Target, the 16S rRNA (guanine(966)-N(2))-methyltransferase RsmD from Oscillospiraceae: MRIIAGTARGLKLLSLGSLDTRPTLDRVKEPLFSMLMPYLDGADVLDLFAGSGALGLEALSRGASKCTFVDKNPKCRAVIEGNIKKTRFDEKSVVKTEDFARFLNSCAEKFSLVFLDPPYKAGVYKDCLKLLCENNLLRDGAVIVLEADADEKFSENDFLEFSLLKERKYGRVKLYILQKSHLSQ

Starting design, a 66-residue minibinder: HHYKLNPEERRFTRMLIDILIEILNMLDREEDKNREEGNYEMAEFLEELEQIVQRIIIMLMMMLNQ

Computed backbone of the complex, before any changes:
């Protein structure tokens, strides 16, 4: 997978190789970031199930100010750190090797753009959204991106108090773009 | 089978990772060149070498994280 645009455009990222179970990420990265264009410049990014870090690194390349990469898998940590080194985003990057719930309950930072690509469970999305709100981790107007399998089913109640800005299907992947309301607090 | 690297071993390991990243970038450029020239067997071979080098880089990063 390559960085598509920005200051690190064209760099080939290290991949998870033998753990490559999500090949759809490459197919959706370009249309996703086209939709995110208004939110990228100066963004404080959280890549909560970072994997290789491809989403967070693309955001940094396109003008985000900082990215926190979270993944509990030590192999993912190594891949993310190697990719930070390749892209030279060391000073804009923080890597956390923790469970998502532990991280969200201990974090004191606020984010403006959050990527959620958890494995296959609608309950995990709901837990993430709940913890982001309860722990006051989101700036006003923060945008949350959910990347799920196309056969994953969500009701409006699964999005809690977030507004659904966009929903797009790309083959086997479905993208949901949510926004925190300035009034929902 | 992992053991904690001492400071000198850590410094060597970081240097080795830097070298391997440069080798990986060279292999990627050679792969692209061969694909543009229609040398698809060579391009696929270079891609396989990239996968090997990448796995070594990941292993070394994991050692640093011990």

The site combines a helical stretch of the target, from Pro74 to Lys86, with loop residues including Arg2, Lys12, Leu14, Ser15 and Arg88. It is rich in positive charge, with nonpolar patches at Leu14, Ala78 and Val79 and an acidic group at Glu81. The binder presents two helices to it. All structures and binding effects described here are computed and would need testing by experiment. Each candidate carries edits to the parent sequence, the best binder design up to that point.

## Candidate 1

Gln54Asn + Asn65Arg sharply decreases predicted affinity. On binder helix 2, the shorter Asn54 still reaches target Leu14 and the Ser15 backbone but loses a second hydrogen bond to Ser15. Arg65 forms a salt bridge with target Glu81, yet brings positive charge close to Arg77. Either change could outweigh that bridge and the new packing of binder Ile57 and Ile58 on target Leu14.

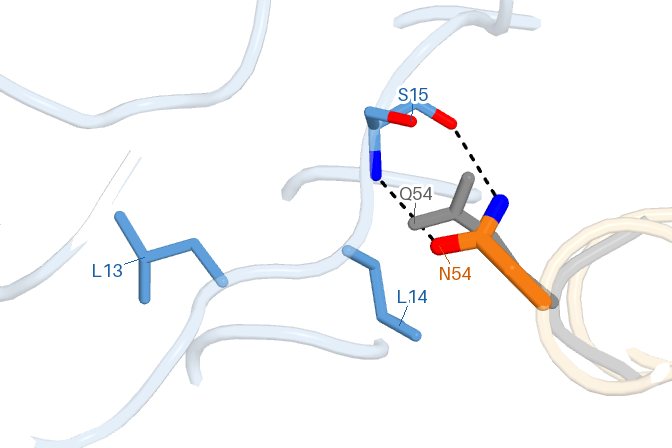
Gln54Asn beside target Leu13, Leu14 and Ser15, with the old side chain gray, the new one orange and target residues blue. Dashes in these pictures mark polar contacts in a single prediction; the description keeps to bonds found in a majority of the models.

## Candidate 2

Leu60Gly + Met61Lys ranks far lower, and the model cannot place the binder reliably. Leu60 has no stable target contact, but glycine may weaken helix 2. Met61 rests on target Ala78 and Glu81, where lysine would add charge to an already basic neighborhood.

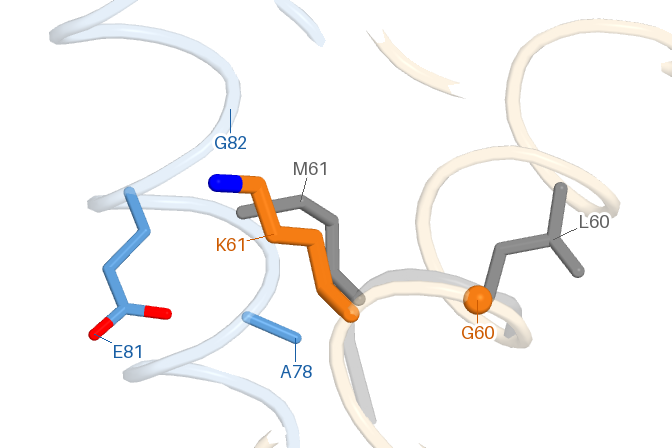
Leu60Gly + Met61Lys with target Ala78, Glu81 and Gly82.

## Candidate 3

Asn65Trp is predicted to diminish binding. The indole lies against target Arg77, Ala78 and Glu81, but asparagine's hydrogen bond to Glu81 disappears. Broader packing apparently does not replace that polar contact.

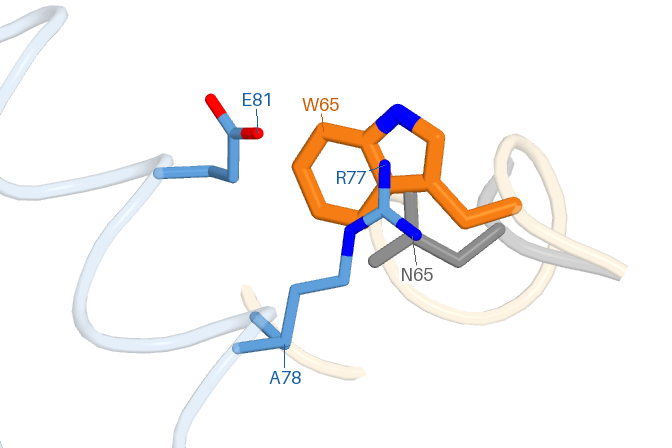
Asn65Trp with target Arg77, Ala78 and Glu81.

## Candidate 4

With Glu50Gln + Ile58Phe, predicted affinity decreases steeply and no dependable binding mode emerges. Gln50 cannot keep glutamate's salt bridge to target Lys12. Ile58 sits against target Lys75 and Val79, where a rigid ring may fit poorly. This pair alone cannot separate the two effects.

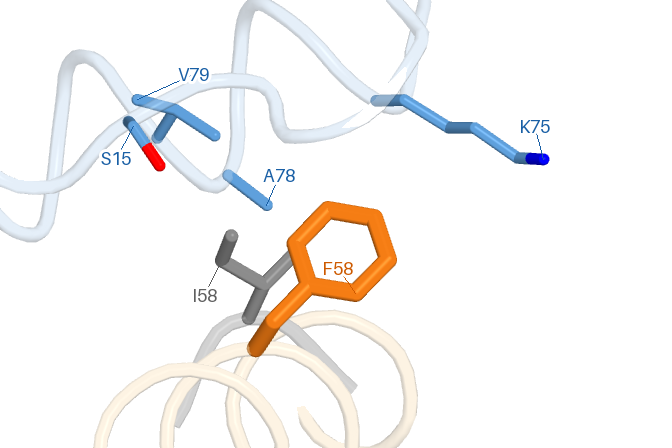
Ile58Phe with target Ser15, Lys75, Ala78 and Val79.

## Candidate 5

Asn25Tyr is predicted to boost binding. On binder helix 1, asparagine offers only a hydrogen bond to target Lys86. Tyrosine bonds to the Lys86 backbone and also packs against Lys86 and Leu11, so its longer reach probably adds buried surface while preserving a polar anchor. The edit enters the parent sequence.

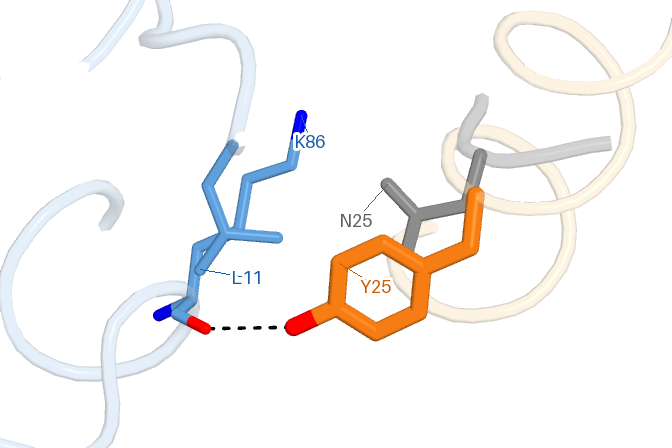
Asn25Tyr with target Leu11 and Lys86.

## Candidate 6

Tyr25Val + Asp28Leu ranks much lower, leaving the binder's placement uncertain. Valine's side chain cannot hydrogen-bond to the target Lys86 backbone. Leucine removes the charge with which Asp28, lying against target Lys12, pairs with Arg2. Both losses are plausible causes.

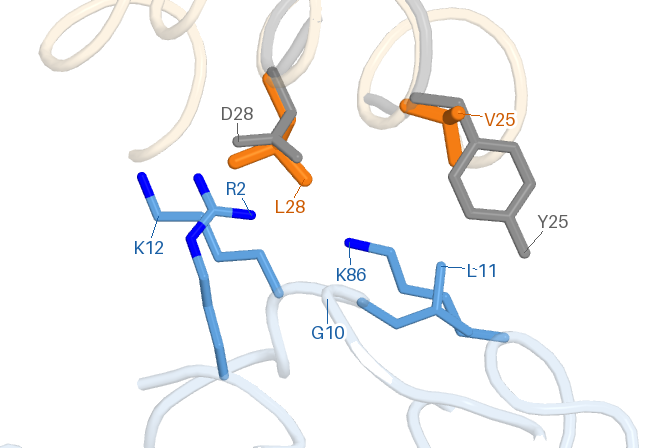
Tyr25Val + Asp28Leu overlaid on the parent's pose, with target Arg2, Leu11, Lys12 and Lys86.

## Candidate 7

Asp32Tyr + Gln54Ile is predicted to diminish binding greatly, and no convincing complex forms in the model. Tyr32 lacks the charge for aspartate's salt bridge to target Arg2. Ile54 might still touch target Leu14 but cannot supply glutamine's hydrogen bonds to Ser15.

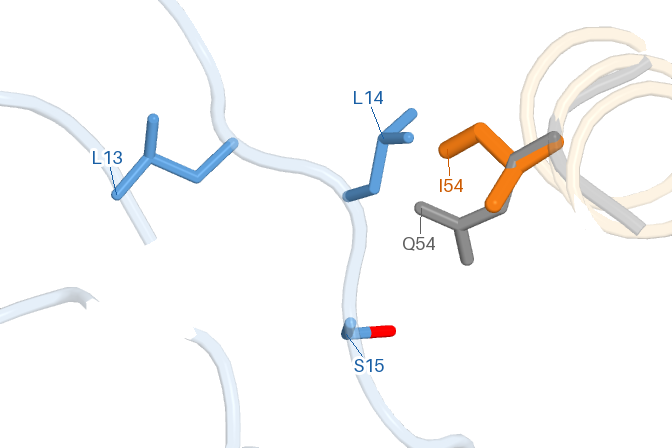
Gln54Ile overlaid on the parent's pose, with target Leu13, Leu14 and Ser15.

## Candidate 8

Predicted affinity decreases markedly for Glu50Val + Ile58Tyr, whose docking is unresolved. As in candidate 4, the edits remove an acid facing target Lys12 and put a ring where isoleucine meets Lys75 and Val79. The two explanations remain entangled.

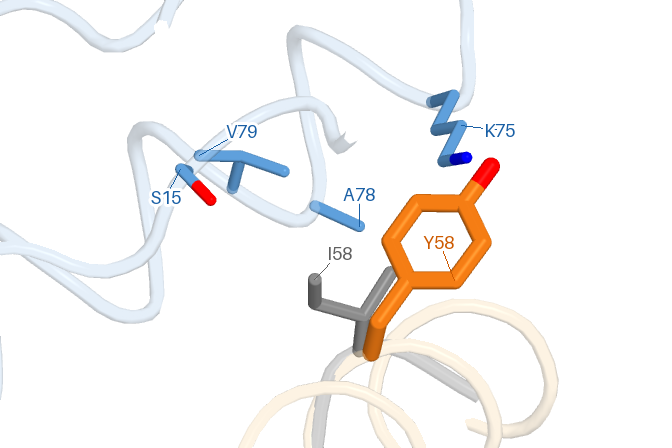
Ile58Tyr overlaid on the parent's pose, with target Ser15, Lys75, Ala78 and Val79.

## Candidate 9

Tyr25Arg + Met61Glu leaves predicted affinity about the same. Arg25 keeps its contacts with target Lys86, but leaves Leu11 and approaches the like-charged Arg88. Glu61 gains a salt bridge to target Lys85 while sitting near the acidic Glu81. Binder Asp18 loses its own bridge to Lys85, and Asp28 switches from target Arg2 to Lys86. Gains and losses seem to cancel, and the parent sequence stays.

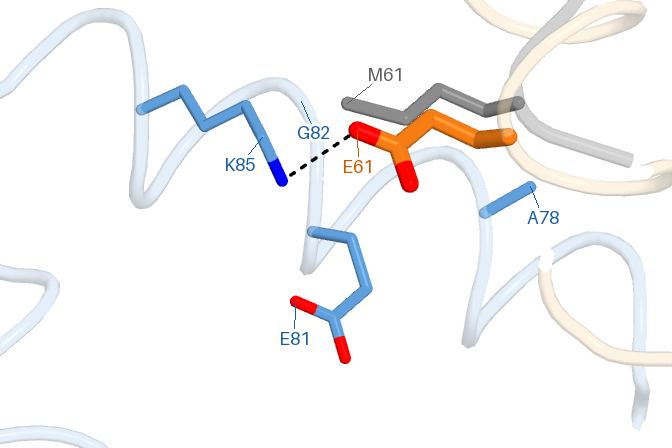
Met61Glu with target Ala78, Glu81, Gly82 and Lys85.

## Candidate 10

Ile21Val + Ile58Pro ranks far below the parent sequence, with no trustworthy pose. Valine shortens a side chain that lies across target Lys85 and Lys86. Proline lacks a backbone amide hydrogen and probably distorts helix 2 where it meets target Lys75 and Val79.

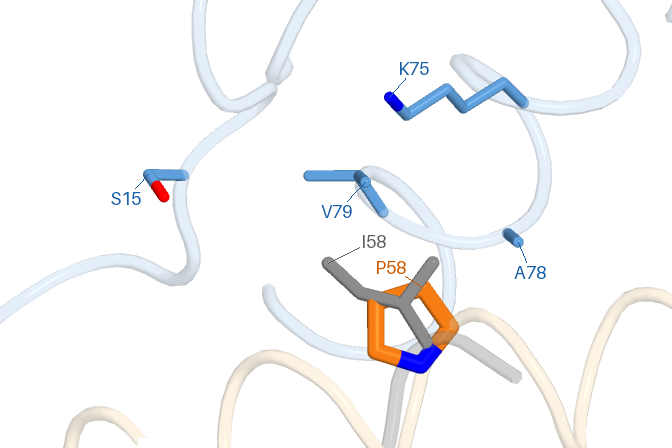
Ile58Pro with target Ser15, Lys75, Ala78 and Val79.

## Candidate 11

For Glu47Tyr + Asn65Asp, predicted affinity decreases strongly and the model settles on no clear arrangement. Glu47 only grazes target Lys12, though tyrosine does remove a favorable charge there. Asp65 would replace a hydrogen-bond donor with an acid beside target Glu81, a likely source of repulsion.

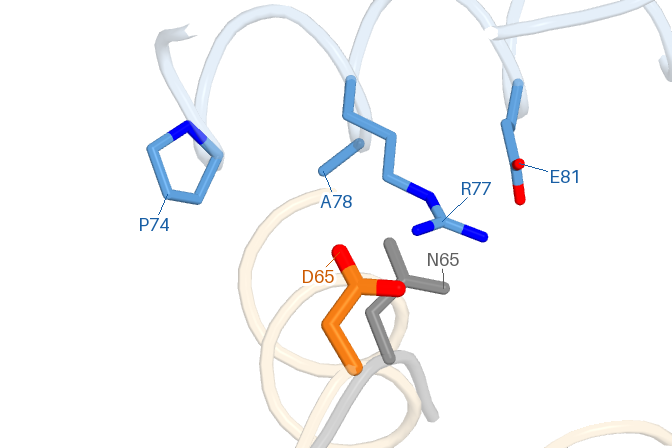
Asn65Asp with target Pro74, Arg77, Ala78 and Glu81.

## Candidate 12

Glu50Ala + Ile56Met increases predicted affinity. Neither new residue touches the target consistently, and the bridge from position 50 to target Lys12 is gone. Elsewhere, binder Leu24 gains packing on target Lys86, and Asp28 trades Arg2 for Lys86. These contacts do not clearly explain the gain, although both new residues favor helices.

Both edits are carried forward. Since the Glu50 bridge is dispensable here, the rings at position 58 become the likelier problem in candidates 4 and 8.

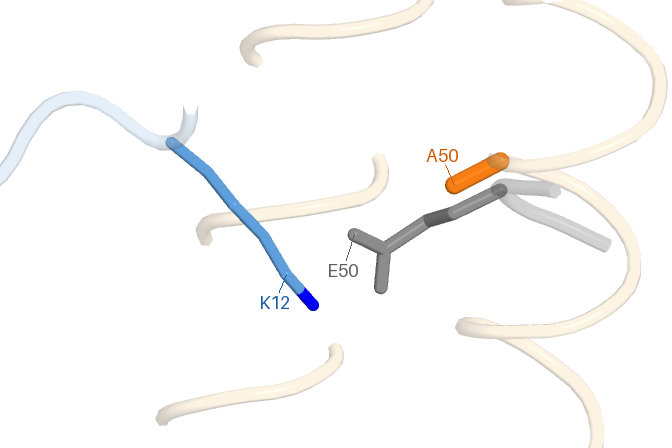
Glu50Ala with target Lys12.

## Candidate 13

Tyr25Lys + Met61Tyr ranks higher. Lys25 retains the packing and backbone hydrogen bond at target Lys86, despite leaving Leu11 and nearing Arg88. Tyr61 covers target Ala78 and Glu81 as methionine does, but reaches Gly82 instead of Lys85. Glycine's lack of a side chain may let the ring lie close to the target helix.

Binder Leu24 also gains target Leu14, while binder Ile17 loses target Lys85. Neither edit can be credited alone, and both join the parent sequence.

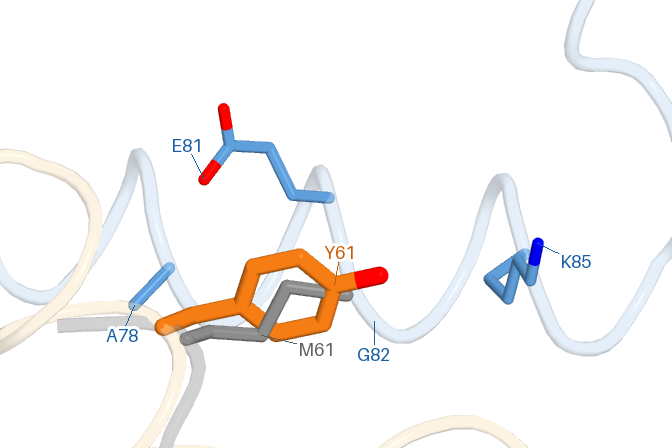
Met61Tyr with target Ala78, Glu81, Gly82 and Lys85.

## Candidate 14

Asp28Glu has essentially no effect on predicted affinity. The longer acid keeps the packing on target Lys12 and the salt bridge to Lys86, suggesting that either length serves. Binder Leu24 and Ile57 lose target Leu14, and binder Glu31 loses its bridge to Lys12, at no evident net cost. Asp28 is retained.

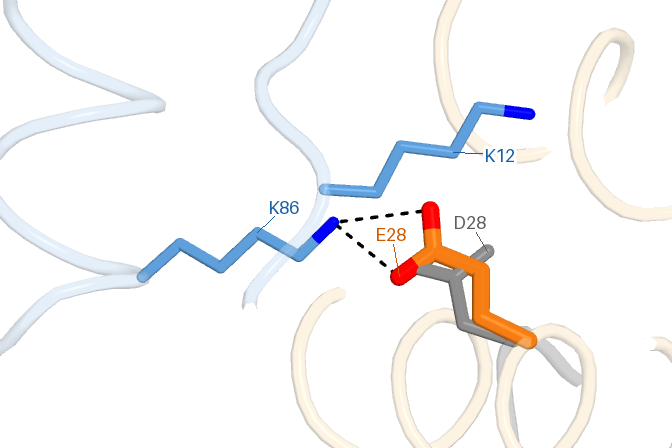
Asp28Glu with target Lys12 and Lys86.

## Candidate 15

Ile57Gln is predicted to diminish binding severely. Isoleucine packs against target Leu14, whereas glutamine hydrogen-bonds to the Ala78 backbone. Some contacts appear elsewhere, but binder Glu22 loses its bridge to target Arg88, and binder Leu24 and Lys25 lose their packing and backbone hydrogen bond, respectively, at Lys86. A polar group at this nonpolar spot seems to shift the wider interface.

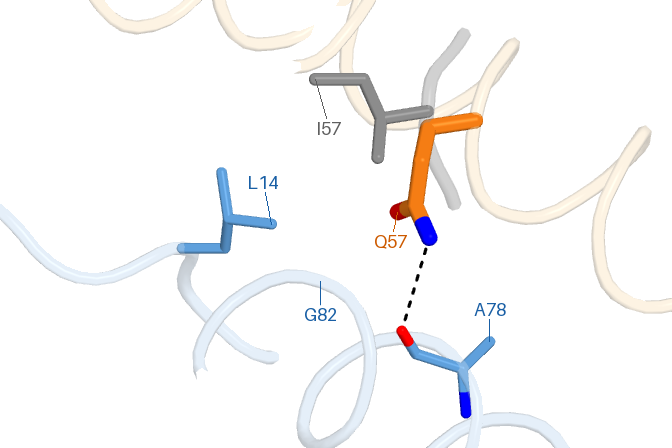
Ile57Gln with target Leu14, Ala78 and Gly82.

## Candidate 16

Glu31Val + Tyr61Lys ranks much lower and yields no reliable pose. Valine cannot form the Glu31 salt bridge to target Lys12, and lysine replaces the ring covering Ala78, Glu81 and Gly82. Together with candidate 2, this suggests that lysine suits position 61 poorly, although it is never tested alone.

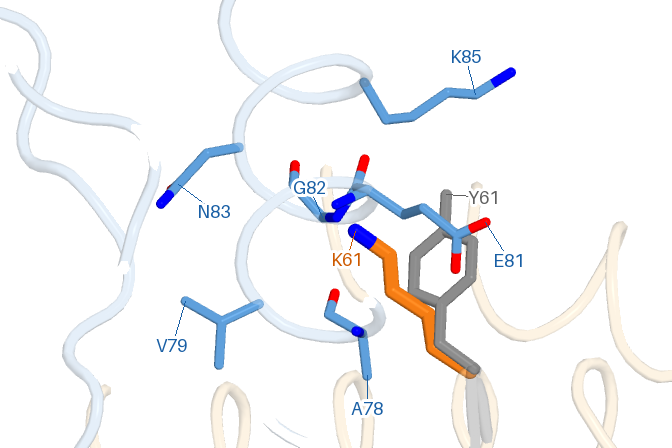
Tyr61Lys overlaid on the parent's pose, with target Ala78, Glu81, Gly82 and Lys85.

## Candidate 17

With Asp18Leu + Ile21Leu, predicted affinity decreases. Leu18 touches target Lys85 but cannot pair with its charge as aspartate does. Leu21 keeps isoleucine's contacts with target Lys85 and Lys86, while binder Lys25 loses its hydrogen bond to the Lys86 backbone. The missing polar contacts probably explain the decline, and neither edit is kept.

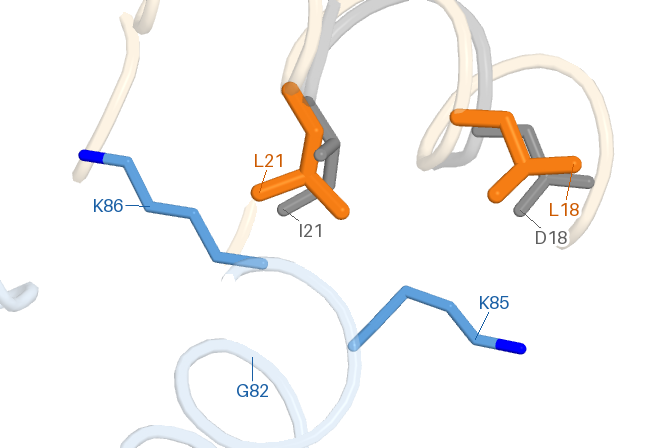
Asp18Leu + Ile21Leu with target Gly82, Lys85 and Lys86.

## Final design

The best design is candidate 13, which differs from the start by Asn25Lys + Glu50Ala + Ile56Met + Met61Tyr. It ranks far higher than the starting design, and its interface is modelled with confidence.

Final sequence: HHYKLNPEERRFTRMLIDILIEILKMLDREEDKNREEGNYEMAEFLEELAQIVQRMIIMLYMMLNQ

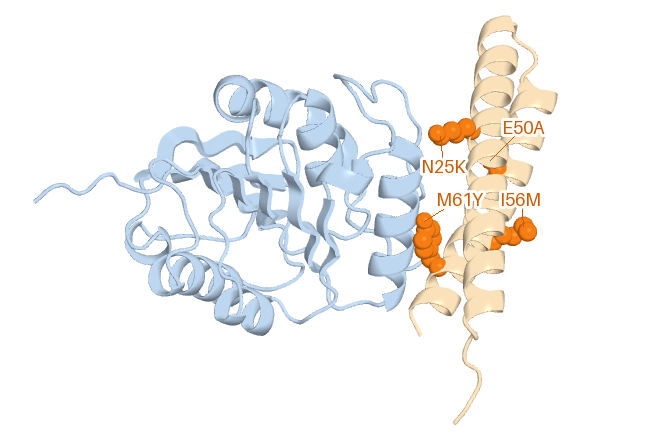
The final complex, with the target pale blue, the binder pale orange and side chains that differ from the start as orange spheres.

## What the predictions favor

The predictions favor acidic binder residues facing the target's basic groups: Asp18 with Lys85, Glu22 with Arg88, Asp or Glu at 28 with Lys86, Glu31 and Glu47 with Lys12, and Asp32 with Arg2. These bridges need not matter equally, and position 50 does well as alanine. Position 25 suits a long side chain, such as tyrosine or lysine, that both packs on target Lys86 and hydrogen-bonds to its backbone.

Nonpolar packing comes from binder Ile21 on target Lys85 and Lys86, Leu24 and Ile57 on Leu14, Ile58 on Lys75 and Val79, and Met62 on Lys75. Binder Tyr61 covers target Ala78, Glu81 and Gly82. Two neutral amides complete the interface, binder Gln54 bonding to target Ser15 and binder Asn65 to Arg77 and Glu81.

Single edits argue against glutamine at 57 and tryptophan at 65. Paired edits, with less certainty, argue against rings or proline at 58, glycine at 60, lysine at 61, a charge at 65, replacing Gln54, and exchanging the acids of helix 1 for hydrophobic side chains.